User: A phenylalanine sits near the middle of a binding site on a bacterial four helix bundle protein. How does this nanobody meet it?

Target: MKRQSDENNPVLTKSYDFALKIIEVYKILSDNKEYVLSKQVLRSGTSIGANVEEGIGGHTLRDFAAKFSIAYKEARESKYWLRLLRDSNYLKPEIANTRINDCEELIRLIGAILRTTKQKIADEEKKKNTKNTE

Starting nanobody: QVQLAESGGGLVQAGGSLRLSCAASGRTDGILEMGWFRQAPGKERDFVAGIDVVSGTTYYADSVKGRFTITRDNYKNTLYLQMDSLKPEDTAVYYCKGSIFDVDTISFYNVWGQGTLVTVSS

The predicted pose of the binder on its target:
């Protein structure tokens, strides 16, 4: 049974769809006997949505920020692997550029959420430290 | 809380144009996506067009691609739908939707406007 509210969440939807597209990239590379870089991009590209899921399932703002920070780093790593695969001619530029654009959208979306989240954490830390010194 | 208010609906002849507006108010700093949906009498609510507020990337249903243009004014927090080459089958109540991240409650939710009627006469 689908969880409609979670599936309508843009960060969940986009990260899951990206993971599916990365699995397709992995299959293309594996069919062409590329077994090393393909595993790297598979791990990083599918880890984005996994960490988003864990962050949303967490109980604190700090847990949320920690998981989204990992998702952000995995998205940047995935972009690196896709650029490498394109520029080394393992992956056609047509396919690679589309996946790089998808990855950049995730970087921007997760980055915006993180910016707001980290500011809130910083504000709460100032408030807590001020209270402790009074 | 985010509130959305649509305007710009009305009666127009086939082949004509109309521009819808959706003003966002309240706690708008968490808006991630906005979009337009429509519902004809007796039918399900269908996606029309959307925009990723952060990246500016736009999306269109196949039925409106090339005829409708979605834009957003970041300063006014207002979403627009320019509808050109209108057809009788475009007749519907048009709804604005926003997808929101609320950092205070660590939650994601959607908000809908009340709708604006567009009638395209043959």

Model: Every structure and outcome here is a computed prediction, not an assay result. Numbering runs sequentially along each chain, without an antibody scheme. That phenylalanine, the target's F64, meets binder F101, I106 and F108, all in CDR3. CDR1 touches target P10, while CDR2 lies near target E105.

User: Does the binder replacement F101L reduce predicted affinity?

Model: Yes, sharply. F101 rests against target F64 and I113, whereas the leucine variant has no reliable pose. A smaller, nonaromatic side chain probably fills that space poorly.

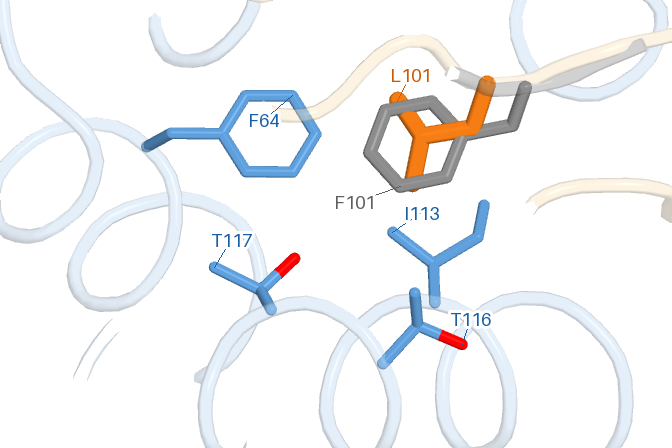
F101L near target F64 and I113, with the old side chain gray, the new one orange and target residues blue. Here and below, any dashes link polar atoms that lie close in one sampled model; the text follows the consensus of the predictions, so the two can differ.

User: Might you tell me whether V54D makes a weaker binder?

Model: Not weaker, just about equivalent in the prediction. This CDR2 position trades contact with target R108 and A112 for a salt bridge to R115, while binder D52 loses its bridge to target K14. The changes may cancel, and the start remains the current lead.

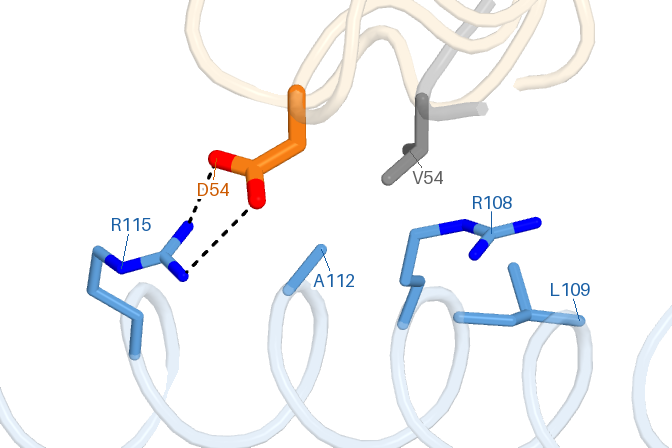
V54D near target R108, A112 and R115.

User: Suppose D52G+D104A+F108D is introduced. What happens?

Model: Predicted binding weakens greatly, with no dependable pose. Binder D52 and D104 give up bridges to target K14 and K120, and a charge replaces the ring lying against target V11, I56, F64 and I113. Any of these could contribute.

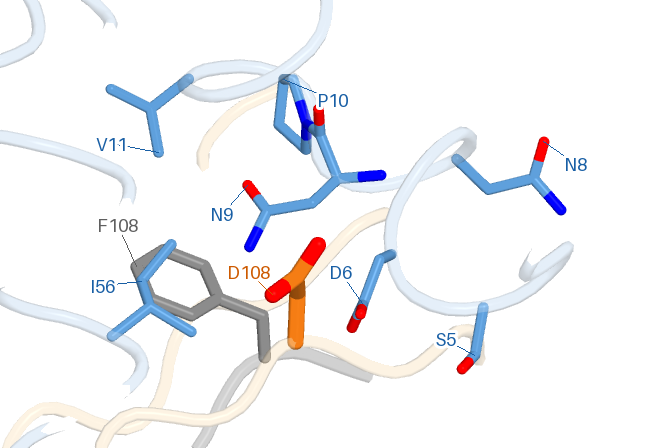
F108D overlaid on the earlier pose, near target N9, V11 and I56.

User: Does F101N reduce affinity?

Model: Yes, predicted affinity falls steeply, and the placement is uncertain. Like leucine, asparagine lacks a broad ring to cover target F64 and I113, and its polarity probably suits them badly.

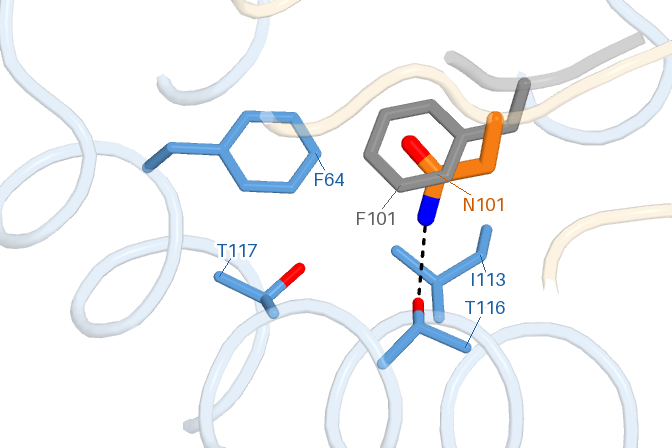
F101N near target F64 and I113.

User: Is the binder weaker with L32R+T57Y+F108L?

Model: Much weaker, by prediction, with no trustworthy pose. Charge arrives where CDR1's L32 touches target P10, L109 and I113. Bulk replaces binder T57, which hydrogen bonds to target E105, and F108 loses its ring. Their effects cannot be separated.

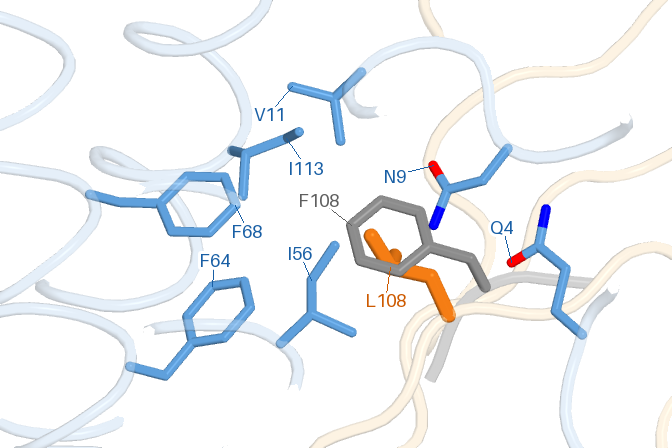
F108L near target V11, I56, F64 and I113.

User: Suppose we take Y59R+V103T?

Model: Binding is expected to weaken. In CDR2, Y59 hydrogen bonds to target E105, but arginine finds no lasting partner despite its complementary charge. In CDR3, threonine keeps valine's contact with target T116 but loses T117 and K120.

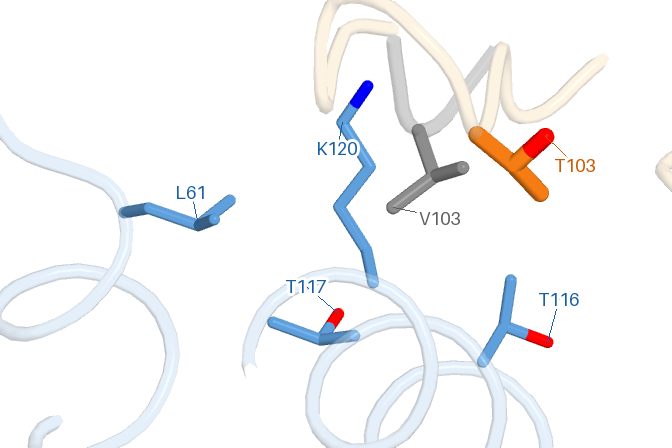
V103T near target T116, T117 and K120.

User: Does L32G+D52S+V54I lower affinity?

Model: Yes, the predicted drop is large, and no pose is convincing. Glycine removes the side chain touching target L109 and I113, serine gives up the charge pairing with target K14, and isoleucine adds bulk beside target A112. No single cause is isolated.

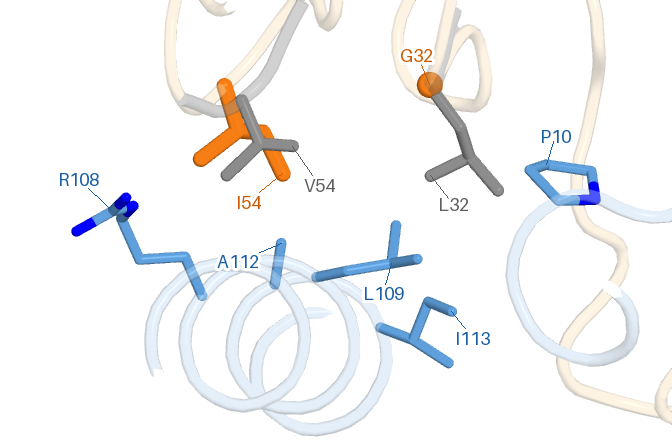
V54I and L32G overlaid on the earlier pose, near target P10, L109 and A112.

User: I wonder whether E33G+F101K+N110G weakens the binder.

Model: It is modelled as far weaker, without a reliable placement. CDR1's E33 loses its bridge to target K14, and lysine brings charge toward target F64 and I113, while CDR3's N110 only grazes target N8 to begin with. Losing the ring is a plausible cause, given the earlier single replacements.

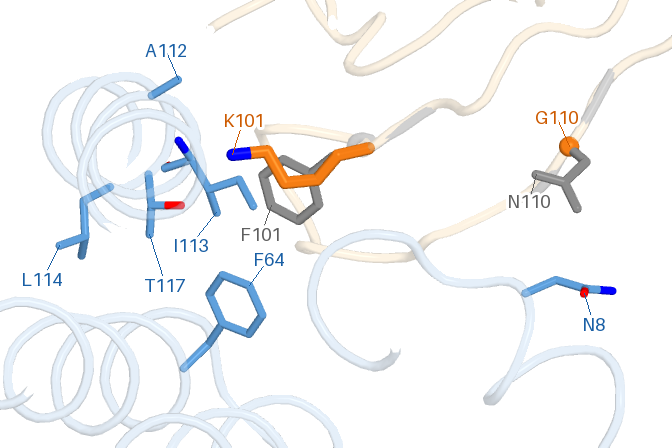
F101K and N110G overlaid on the earlier pose, near target N8, F64 and I113.

User: What happens with D52I+V103A?

Model: Predicted binding improves, making this the current lead. Binder D52 pairs with target K14 but sits near the like-charged E105. Isoleucine lies against both, possibly relieving repulsion. Alanine still touches target T116 and K120, and binder E33 switches its bridge from target K14 to R3. Neither replacement earns sole credit.

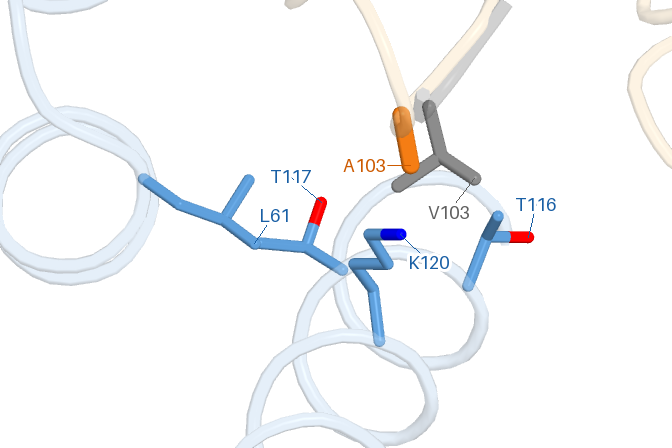
V103A near target T116, T117 and K120.

User: Does L32W+I106D reduce that lead's affinity?

Model: Yes, greatly in the prediction, leaving no credible pose. Tryptophan may crowd target P10, L109 and I113, while aspartate puts charge where isoleucine meets target T60, L61 and F64.

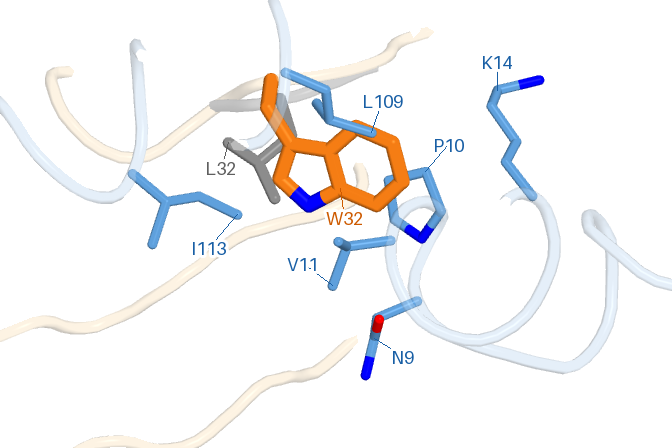
L32W overlaid on the earlier pose, near target P10, L109 and I113.

User: Might L32I+I52F+I106L make it weaker?

Model: Far weaker, as computed, with its placement unresolved. All stay hydrophobic, but branching changes beside target L109 and F64, and a ring arrives beside target K14 and E105. Shape apparently matters somewhere in this set.

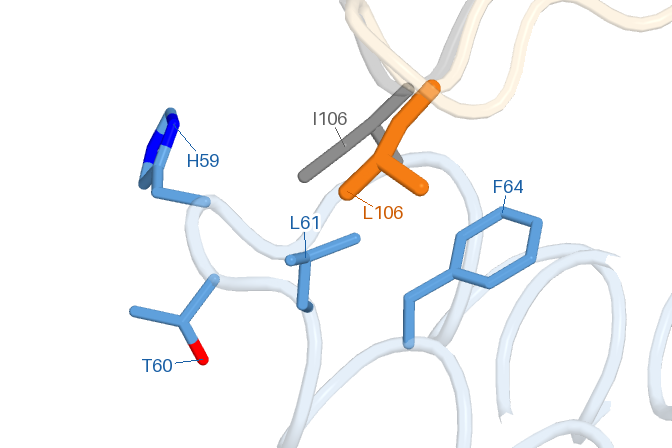
I106L near target T60, L61 and F64.

User: Suppose CDR3 takes S99G+D104E+I106V?

Model: Predicted binding drops substantially. Glutamate preserves the bridge to target K120, but glycine loses serine's contact with target P10. The shorter valine keeps target F64 while losing T60 and L61. Thinner packing may explain the drop.

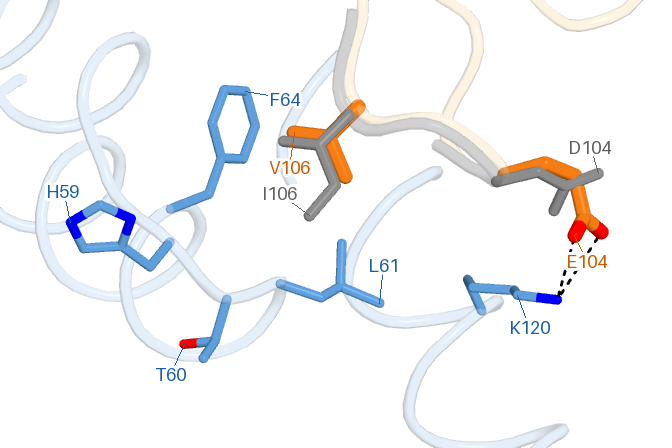
I106V and D104E near target L61, F64 and K120.

User: Does T57S+F101Y+N110S reduce affinity?

Model: No, it raises predicted affinity and becomes the current lead. Tyrosine keeps the ring against target F64, I113 and T116 and adds a hydrogen bond to T117. Binder S57 preserves the bond to target E105, and S110 turns a glancing contact with target N8 into a hydrogen bond. The new bonds may share the credit.

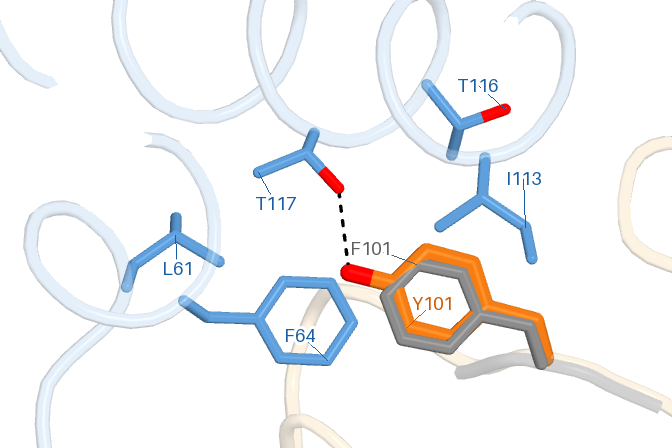
F101Y near target F64, I113, T116 and T117.

User: Can you tell me whether I100T+A103P is weaker?

Model: It is predicted to be about equal, so the current lead stays. Both CDR3 positions keep their contacts, with 100 brushing target N8 and 103 touching target K120.

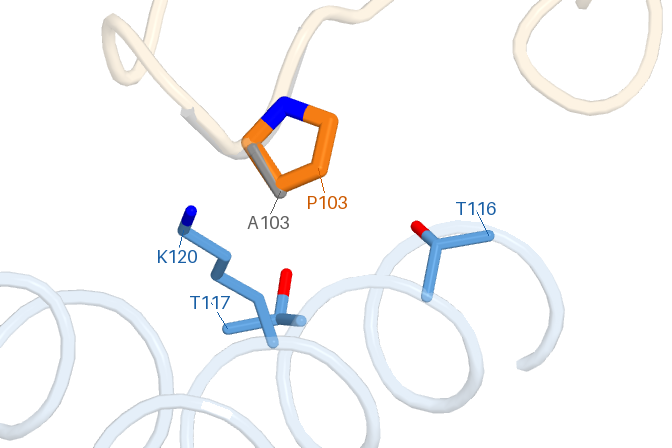
A103P near target T116 and K120.

User: Suppose E33L+I52Y+S110N goes in?

Model: Binding is expected to weaken greatly. Leucine adds target L109 to its P10 contact, tyrosine hydrogen bonds to target E105 but leaves K14, and asparagine bonds to target E7 and N8. Meanwhile binder L32 loses target P10, and V54 loses target R108 and L109. The added bulk may displace these neighbors.

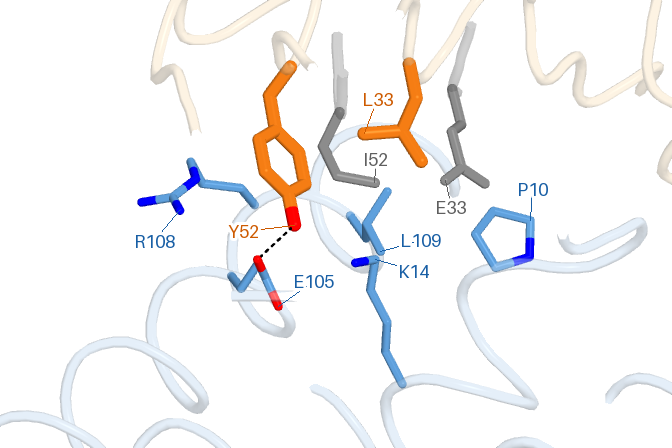
I52Y and E33L near target P10, K14, E105 and L109.

User: Does I52D+Y101F+I106P lower affinity?

Model: Yes, the predicted loss is large. Aspartate regains the bridge to target K14 but again sits near E105's negative charge. Phenylalanine drops the bond to target T117, and proline keeps target L61 and F64 but loses T60. Each could contribute.

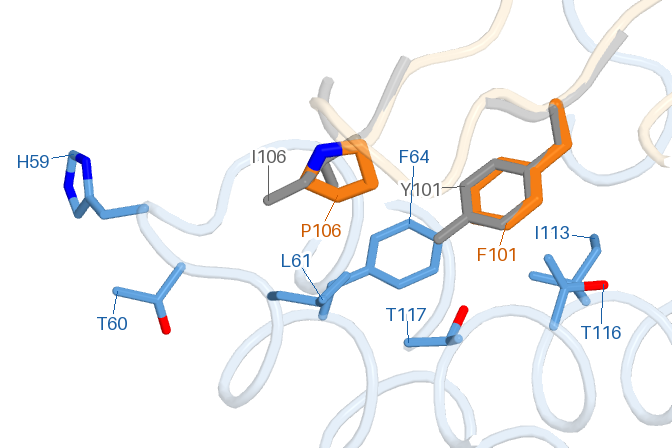
Y101F and I106P near target T60, F64 and T117.

User: I wonder whether S55A makes a weaker binder.

Model: Stronger, in fact, by prediction, and it becomes the current lead. This CDR2 serine hydrogen bonds to target E105, whereas alanine nestles against E105 and R108. With binder S57 also bonding to E105, a small nonpolar contact may be worth more than another hydroxyl.

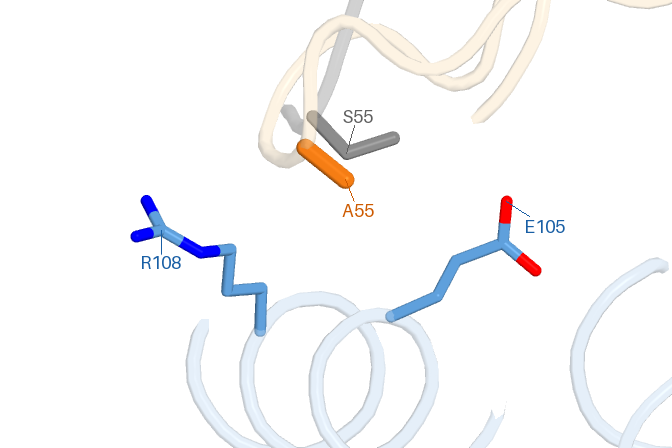
S55A near target E105 and R108.

User: Which design is best overall, and what does this target want?

Model: The best carries D52I+S55A+T57S+F101Y+V103A+N110S. It is predicted to bind far better than the start, with a confidently modelled interface.

Final nanobody: QVQLAESGGGLVQAGGSLRLSCAASGRTDGILEMGWFRQAPGKERDFVAGIIVVAGSTYYADSVKGRFTITRDNYKNTLYLQMDSLKPEDTAVYYCKGSIYDADTISFYSVWGQGTLVTVSS

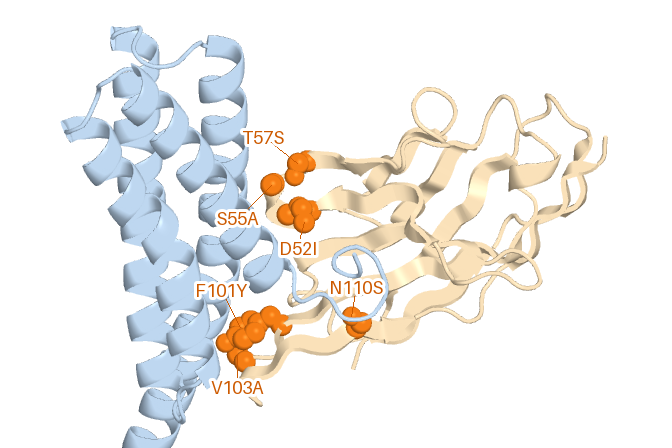
The final complex, with the target pale blue, the binder pale orange and changed side chains as orange spheres.

The predictions favor a closely fitted hydrophobic center. The clearest preference is an aromatic ring at binder 101 against target F64 and I113, with tyrosine also reaching T117. Binder L32, I106 and F108 complete that center. Every variant altering them fares much worse, though always alongside other replacements.

Around target K14 and E105, the favored binder has isoleucine at 52, alanine at 55, and hydroxyls at 57 and 59. Near target K120, it has a small residue at 103 and an acid at 104.

The predictions argue against losing the ring at 101 and, less conclusively, against charging or reshaping the center or placing an aromatic at 52. An extra salt bridge or hydrogen bond offers no assured gain when existing packing is lost.